The starting design was a 119-residue nanobody (VHH) with no well-defined position on its target, a transglycosylase SLT domain-containing protein from an uncultured Caudovirales phage. The target sequence may represent a single domain of that protein.

Target sequence: MLEKLLLLLAPTYVEQEKKVEITAVRQYVREQYSATQWKCIDELWQRESSWRTRNKPWRARNESSGAYGIPQALPASKMVSHGVDFTTNPITQVRWGMDYITKRYNTPCEALAFHNRKGWY

Starting nanobody: QVKLQESGGGLVQPGESLTLSCAVSVRLTDNIVMGWYRQAPGKQREMVASIAKDGASSYLDSVKGRFTVSRDNTKNTVKLQMNSLKPEDTAIYYCNALLFTRTGLYPYWGQGTQVTVSS

Co-folded model of the target and the binder:
């Protein structure tokens, strides 16, 4: 009992990962789009970080390029604008990724089409 | 390998300002995110501010509007301007360099500098 109480009172370090289920992250993104655009961003990020199948896709690194996280930001430091916690918080990463897609491609389906042609986005 | 040295801490009154500086031993590239963390007695260490090479930055909600992080890539320094200081800002402040490499993410820490805000 005392040991369990001490665990409940243990301090949370900023560098520790946010406890977030990937299913909840995908649902958050799904709610931002029409069904058609959702299917496109879901496929795009599956190709980029395997976000449906990888353990901890918010930690995914491309060893050749250094691209990082669910959206595979390159350099990873682009995500700083969306939160101090971008290395460990998948919500911060997907918020950046959706902004990036909107600004550069307008829609997820246009981003996926570009990715189909070039192998990157 | 990467050495960080903080300076500029001290004792101040509520409402006053301090500027923290961090000297970095390596060139500040796109693959390095600089940051400031703080740890108050009995509390967890928390991220206060982060800044990328291009100046993109973000802040802990409780310091937004009061703190400003900046970096000088030619002098390899990072600064934290802390305005309107409150007793709650009392902590040891740490400079951090987070290196994004092909093999992993590698954090480097300074020794810390004490900031004390007392009434």
């Amino acid at each position: 009992m005392l040991e369990k109480l001490l665990l409940l009172l243990a301090p949370t370090y900023v560098e520790q990962e946010k406890k977030v289920e990937i299913t909840a992250v995908r649902q958050y993104v799904r709610e931002q789009y029409s069904a058609t655009q959702w299917k496109c961003i879901d496929e795009l990020w599956q190709r980029e970080s395997s976000w449906r199948t990888r353990n901890k896709p918010w930690r995914a690194r491309n060893e050749s390029s250094g691209a990082y996280g669910i959206p595979q930001a390159l350099p990873a430091s682009k995500m700083v604008s969306h939160g101090v916690d971008f290395t460990t918080n998948p919500i911060t990463q997907v918020r950046w990724g959706m902004d990036y897609i909107t600004k550069r491609y307008n829609t997820p389906c246009e981003a996926l089409a570009f990715h189909n042609r070039k192998g990157w986005y | 390998q990467v050495k960080l040295q903080e300076s500029g801490g001290g004792l101040v009154q509520p409402g006053e300002s301090l500027t923290l500086s961090c000297a970095v031993s390596v060139r500040l590239t796109d693959n390095i995110v600089m940051g400031w963390y703080r740890q108050a007695p009995g509390k967890q260490r928390e991220m206060v501010a982060s800044i990328a090479k291009d100046g993109a930055s973000s802040y802990l909600d409780s310091v937004k509007g009061r703190f400003t992080v900046s970096r000088d890539n030619t002098k390899n320094t990072v600064k934290l301007q802390m305005n309107s200081l409150k007793p709650e800002d009392t902590a040891i402040y740490y400079c951090n360099a987070l290196l994004f490499t092909r093999t992993g993410l590698y954090p480097y820490w300074g020794q810390g500098t004490q900031v004390t805000v007392s009434s």

All structures and binding effects described here were computed, and none was measured. Residues are numbered sequentially along each chain, without an antibody numbering scheme. Each variant was made from, and compared with, the best design up to that point, called the reference.

## Variant 1: L99D

Binder Leu99, in CDR3, had no assignable contacts because the starting pose was uncertain. Applied to this binder, L99D was predicted to yield tighter binding, and the variant became the reference. The nanobody now had a defined pose, yet Asp99 made no consistent contact with the target. The contacts do not explain the gain, although a charged residue in place of a hydrophobic one may have changed how the loop sat.

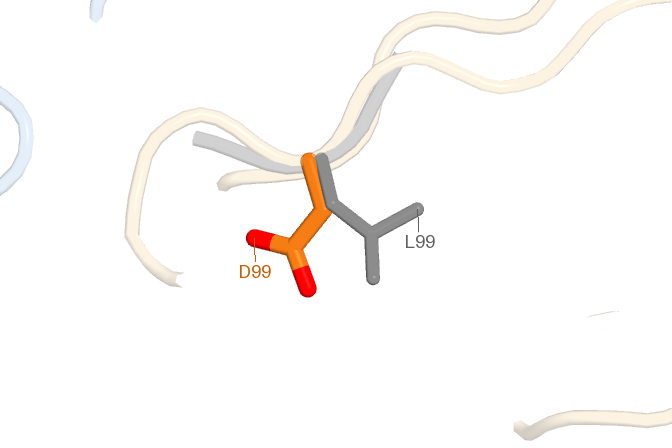
L99D, with no target residue near enough to draw; close-ups show the old side chain in gray, the new one in orange and target residues in blue. Only one of the repeated predictions is pictured each time, with dashes for its possible hydrogen bonds; the text goes by what most predictions agree on, which may be fewer bonds.

## Variant 2: N31V

Binder Asn31, in CDR1, only brushed target Ser65 and Pro75. N31V rendered the binder far less sticky in the prediction and was dropped. The variant had no reliable pose. Such light contacts hardly account for the loss, but a β-branched valine may have disfavored a loop shape that asparagine allowed.

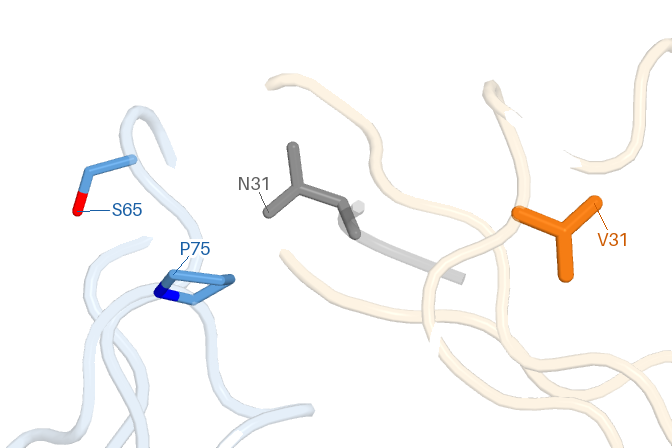
N31V beside target Ser65 and Pro75.

## Variant 3: S58P

Binder Ser58, in CDR2, hydrogen-bonded to the backbone of target Val80 and Val84 and packed against Gly83. The computed verdict on S58P was a much worse binder, so it was discarded. No dependable placement remained. Proline has neither a hydroxyl nor a backbone NH to donate, so it probably could not replace the serine's hydrogen bonds.

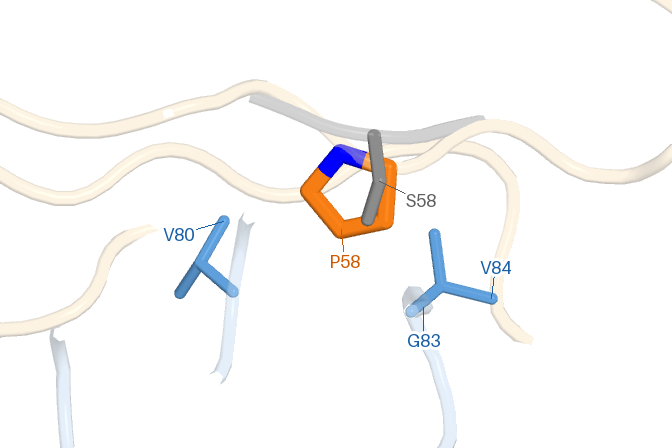
S58P with target Val80, Gly83 and Val84.

## Variant 4: S50I/S58L

In CDR2, binder Ser50 rested against target Val84, while Ser58 bonded to the backbone of Val80 and Val84 and lay against Gly83. Together, S50I/S58L was predicted to yield a far looser binder, and neither substitution was kept. The pose became uncertain. Losing the Ser58 hydroxyl could have been enough, so the result said little about isoleucine at position 50.

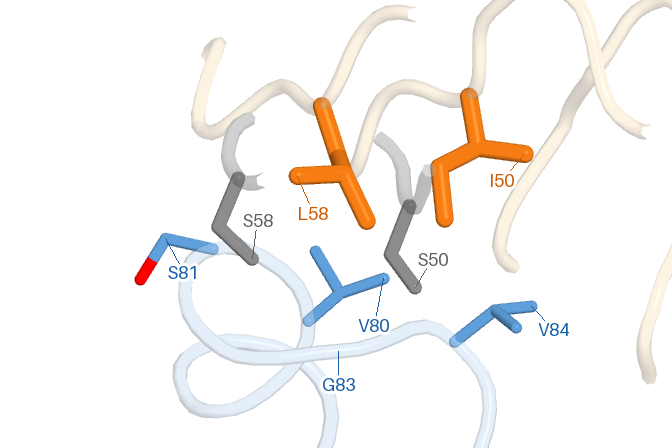
S50I/S58L near target Val80, Ser81, Gly83 and Val84.

## Variant 5: A52Q

Binder Ala52, in CDR2, grazed target Ser77 and Val80. A52Q made the modelled binder much less sticky, and alanine stayed. The variant found no settled position on the target. A methyl group already within reach of this short target helix may have left too little room for glutamine.

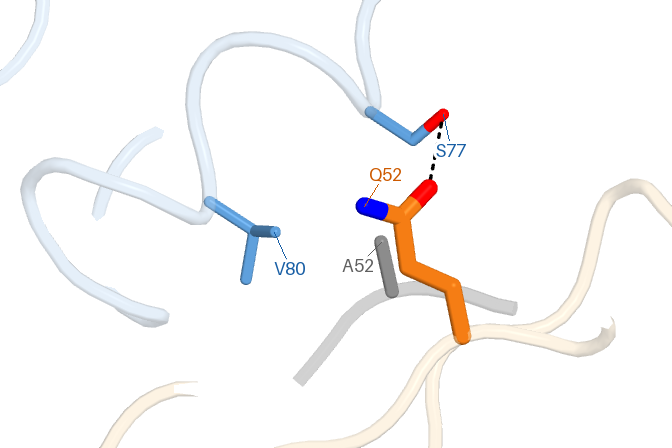
A52Q next to target Ser77 and Val80.

## Variant 6: D30R/L105F

Binder Asp30, in CDR1, packed against target Pro75 and hydrogen-bonded through its own backbone to Ser77. Binder Leu105, in CDR3, lay against target Arg59 and Tyr68. The prediction marked D30R/L105F as probably a far worse binder, and the pair was set aside. The complex lost its defined arrangement. Either the charge reversal at 30 or the larger ring at 105 could have been responsible.

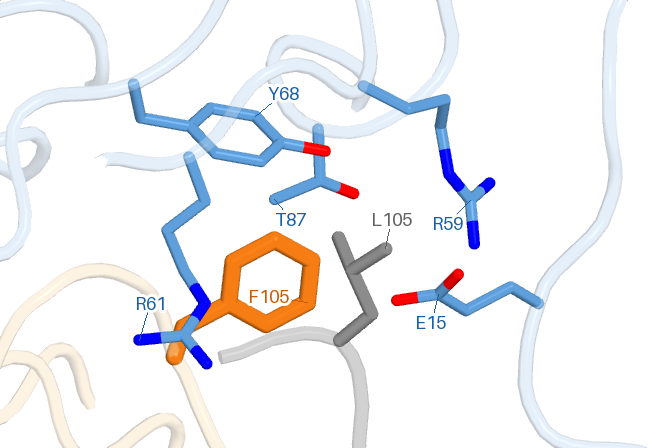
The L105F substitution among target Glu15, Arg59, Arg61, Tyr68 and Thr87.

## Variant 7: D99R/L105I

In CDR3, binder Asp99 had no lasting target contact, and Leu105 packed against target Arg59 and Tyr68. Applied to the reference, D99R/L105I gave much looser predicted binding and was not retained. Its placement was unresolved. Arg99 put a positive charge on a loop facing target arginines, and isoleucine moved the branch point at 105 toward the backbone. Either could have hurt.

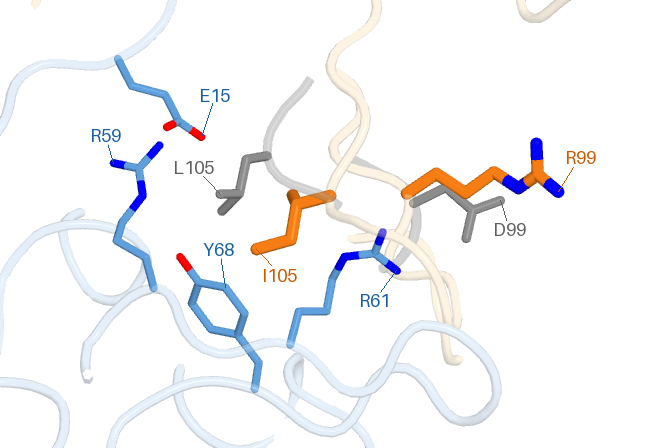
D99R/L105I with target Glu15, Arg59, Arg61 and Tyr68.

## Variant 8: R102Q

Binder Arg102, in CDR3, did not touch the target consistently. R102Q rendered the binder stickier in the prediction, and this variant became the reference. The backbone of Gln102 hydrogen-bonded to target Arg61. Binder Leu105 traded its contact with target Arg59 for one with Arg61, and framework Arg45 came to rest on target Tyr13. Because the new bond came from the backbone, the likely benefit was the removal of a positive charge, letting CDR3 approach Arg61.

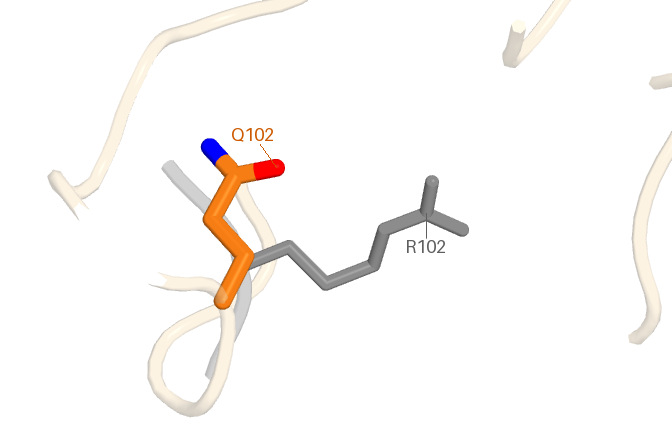
R102Q, with no target residue close enough to be drawn.

## Variant 9: S57Q

Binder Ser57, in CDR2, made glancing contact with target Val80 and Ser81. The computed verdict on S57Q was probably a neutral change, and the reference stood. Gln57 touched the same residues just as lightly. Binder Ala52 gained packing on target Ser77, while binder Met47 and Ser50 lost theirs on target Asp85 and Val84, respectively. The longer side chain probably fitted at the edge of the interface without adding anything.

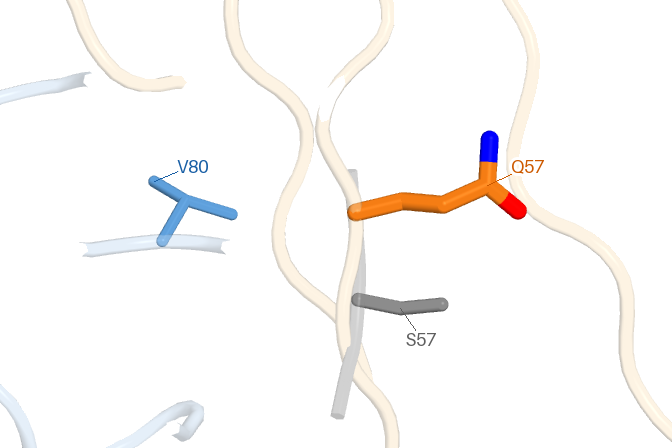
S57Q beside target Val80.

## Variant 10: L98R

Binder Leu98, in CDR3, just reached target Thr87. L98R was predicted to yield a far looser binder and was rejected. The variant could not be placed with confidence. The faint contact does not explain this, but leucine may have supported the base of CDR3 in a way that a long, charged side chain could not.

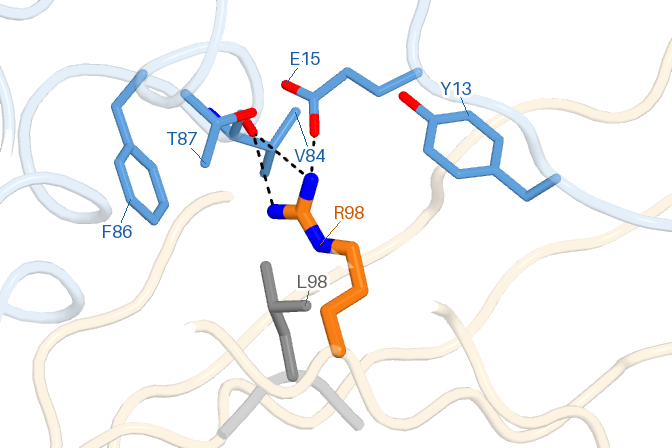
L98R near target Tyr13, Glu15, Val84, Phe86 and Thr87.

## Variant 11: S58Y

Binder Ser58 still bonded to the backbone of target Val80 and Val84 and sat against Gly83. S58Y left the modelled binder much less sticky, so serine was retained. There was no trustworthy pose. Tyrosine has a hydroxyl, but at the far end of a bulky ring, which suggests that this position needed small size as well as hydrogen bonding.

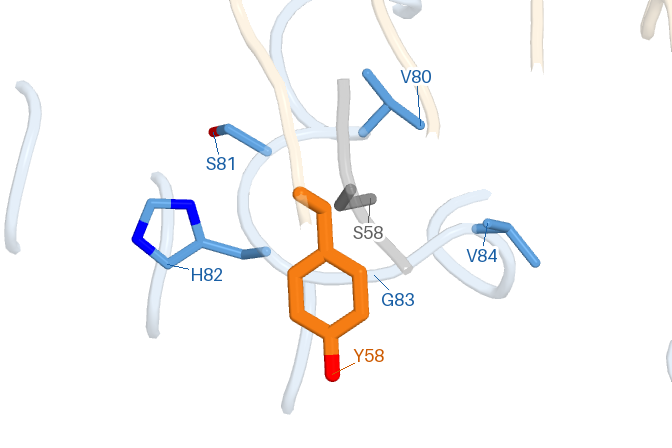
S58Y against target Val80, Ser81, His82, Gly83 and Val84.

## Variant 12: I51R

Binder Ile51, in CDR2, touched target Val80 only lightly. The prediction for I51R was a much worse binder, and the substitution was dropped. The pose was no longer defined. This isoleucine usually points into the nanobody core, so arginine may have disturbed the strand that presents CDR2 to the target.

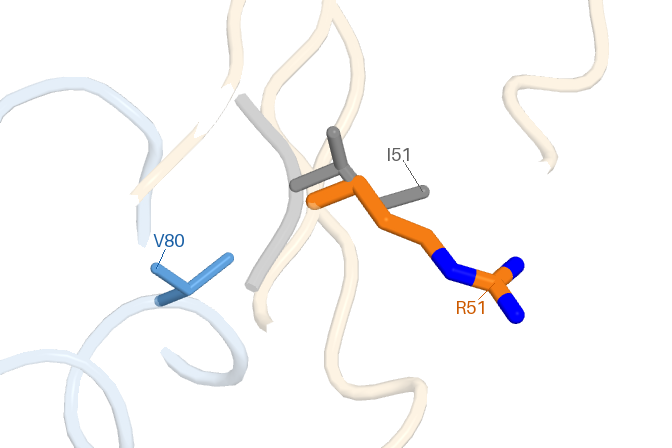
I51R near target Val80.

## Variant 13: F100L

Binder Phe100, in CDR3, packed against target Gly66, Tyr68, Ala76, Phe86 and Thr87, and its backbone hydrogen-bonded to Arg61. Applied to this binder, F100L was predicted to loosen binding greatly and was not kept. No clear binding position survived. Leucine is also hydrophobic, but it probably lacked the reach and flat face needed to fill a pocket lined by two aromatic residues.

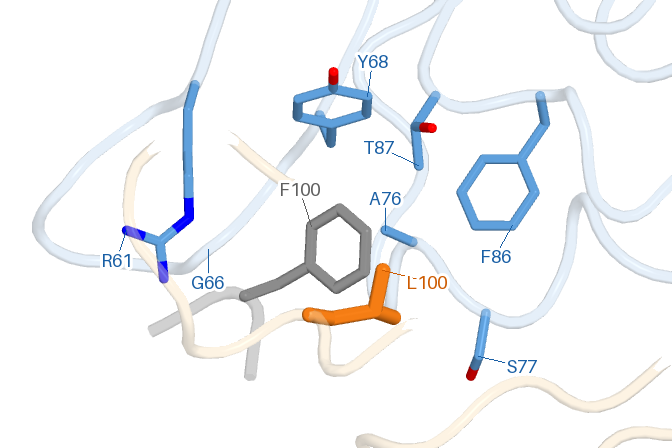
F100L among target Arg61, Gly66, Tyr68, Ala76, Ser77, Phe86 and Thr87.

## Variant 14: D30E/Y59L

Binder Asp30 packed on target Pro75 and made a backbone hydrogen bond to Ser77, while binder Tyr59, in CDR2, skimmed target Val84. D30E/Y59L made the binder stickier in the prediction, and both substitutions entered the reference. Glu30 and Leu59 kept their predecessors' contacts. Binder Ser58 moved a hydrogen bond from the backbone of target Val84 to that of Gly83 and now packed on Val84, while binder Met47 lost contact with target Asp85. CDR2 may have seated better, but neither substitution could be credited alone.

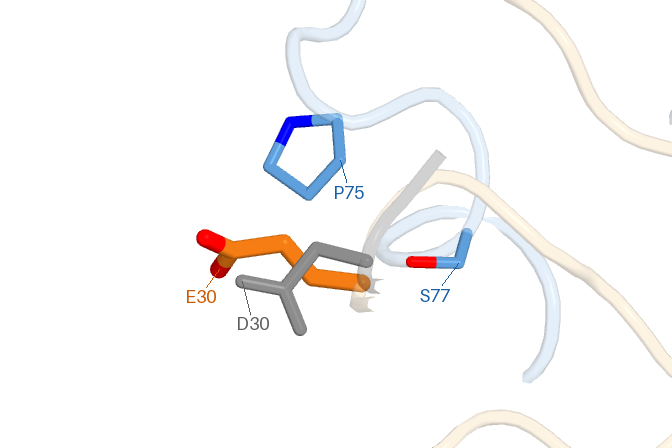
The D30E substitution beside target Pro75 and Ser77.

## Variant 15: S58K

Binder Ser58 now hydrogen-bonded to the backbone of target Val80 and Gly83 and packed against Gly83 and Val84. The computed verdict on S58K was a far worse binder, leaving the reference unchanged. The variant had no secure placement. Lysine can donate hydrogen bonds, but its amine probably lay too far along the side chain to serve a backbone so close by.

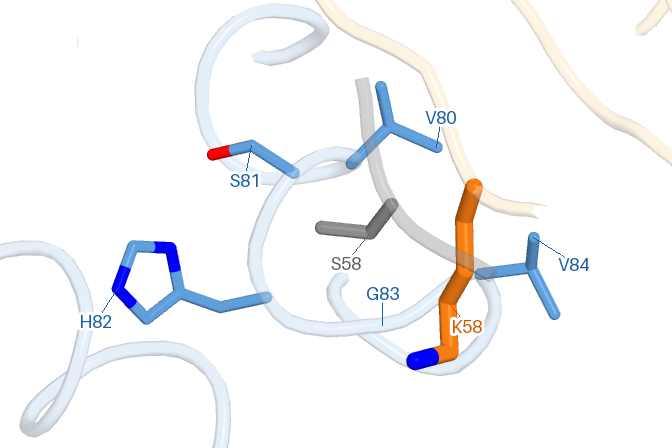
S58K with target Val80, Ser81, His82, Gly83 and Val84.

## Variant 16: F100I

Binder Phe100 lay among target Gly66, Tyr68, Ala76, Phe86 and Thr87, with its backbone bonded to Arg61. F100I was predicted to yield a much looser binder and was discarded. A pose persisted, but Ile100 kept only the contacts with Ala76 and Phe86. Binder Glu30 also lost its packing on target Pro75, as did Leu105 on Arg61. Binder Ser58 gained a bond to the backbone of target Ser81, and Gln102 gained packing and a hydrogen bond at target Ser64. These apparently could not compensate for a partly filled pocket.

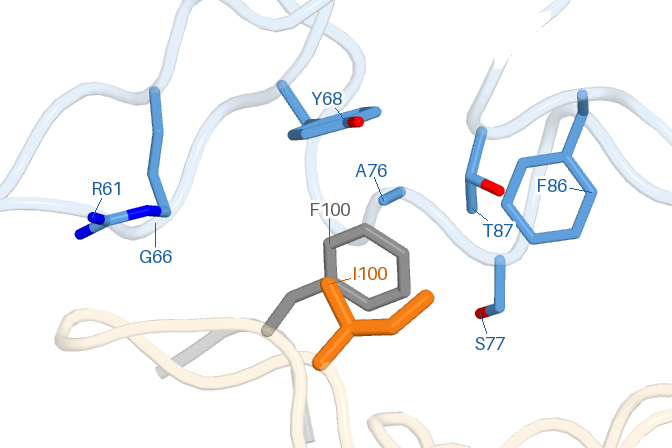
F100I among target Arg61, Gly66, Tyr68, Ala76, Ser77, Phe86 and Thr87.

## Variant 17: S50V

Binder Ser50 packed against target Val84. S50V rendered the modelled binder stickier, and the variant became the reference. Val50 contacted both target Val80 and Val84. Binder Ser58 gave up its packing on Val84 and gained a hydrogen bond to the backbone of target Ser81. A compact hydrophobic side chain probably suited the two valines better than a hydroxyl did. Isoleucine had been tried here only together with S58L, so the size limit remained unknown.

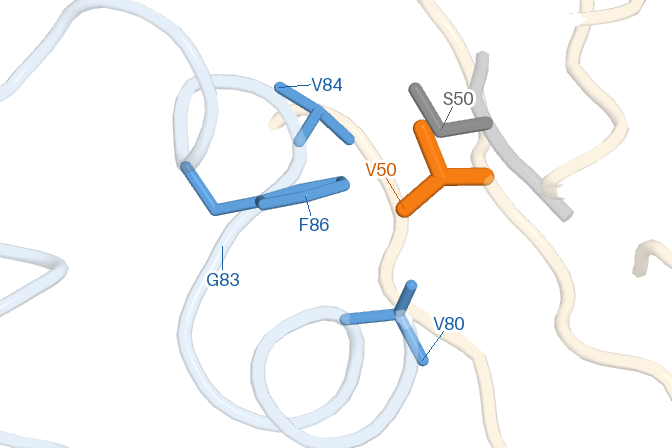
S50V near target Val80, Gly83, Val84 and Phe86.

## Variant 18: S58K

In this reference, binder Ser58 hydrogen-bonded to the backbone of target Val80, Ser81 and Gly83 and rested on Gly83. The prediction for S58K was a much worse binder, and serine stayed. As in the earlier background, the lysine variant had no reliable pose. The end of this target helix appeared to require a short donor held close to its backbone.

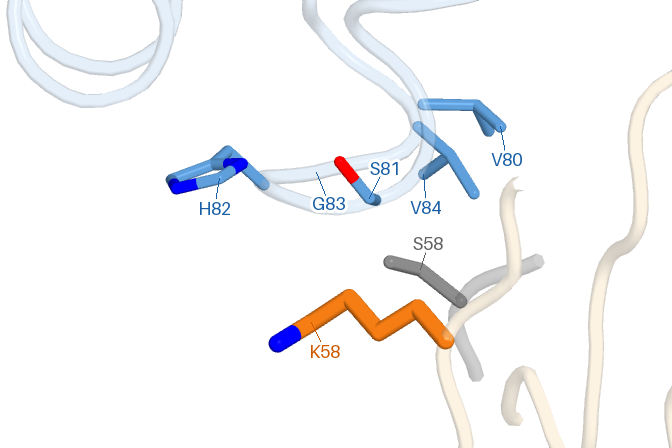
S58K beside target Val80, Ser81, His82, Gly83 and Val84.

## The resulting design

The best design overall was variant 17, which carried D30E/S50V/Y59L/L99D/R102Q. It was predicted to bind far better than the starting nanobody, with a confidently modelled interface.

Final nanobody: QVKLQESGGGLVQPGESLTLSCAVSVRLTENIVMGWYRQAPGKQREMVAVIAKDGASSLLDSVKGRFTVSRDNTKNTVKLQMNSLKPEDTAIYYCNALDFTQTGLYPYWGQGTQVTVSS

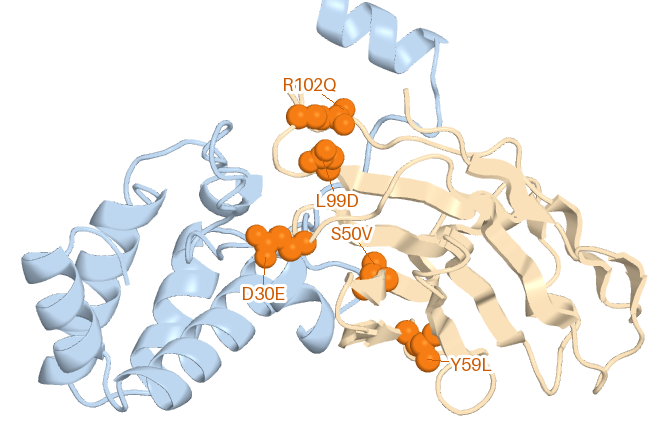
The whole final complex, with the target in pale blue, the binder in pale orange and side chains that differ from the start as orange spheres.

## What the predictions favored

Two binder positions stood out as anchors. The predictions favored phenylalanine at 100, spanning target Gly66, Tyr68, Ala76, Phe86 and Thr87, and serine at 58, bonding to the backbone of target Val80, Ser81 and Gly83. Smaller aliphatic residues at 100 fared much worse, as did every variant that replaced Ser58.

Hydrophobic binder residues supported these anchors. Val50, Val33 and framework Met47 together covered the patch formed by target Val80, Val84 and Phe86, and Leu105 lay against target Arg61 and Tyr68. At the edges, binder Glu30 held target Pro75 and Ser77, and Arg45 rested on target Tyr13. In CDR3, the predictions preferred aspartate at 99 and neutral glutamine at 102, whose backbone joined that of Phe100 in bonding to target Arg61.

The predictions argued against added positive charge at the positions tried, since every variant that introduced arginine or lysine fared far worse, though size or a companion substitution may have contributed. Light contact was also no sign that a position was free to change. Ser57 tolerated glutamine, but the predictions favored leaving Asn31, Ile51, Ala52 and Leu98 as they were.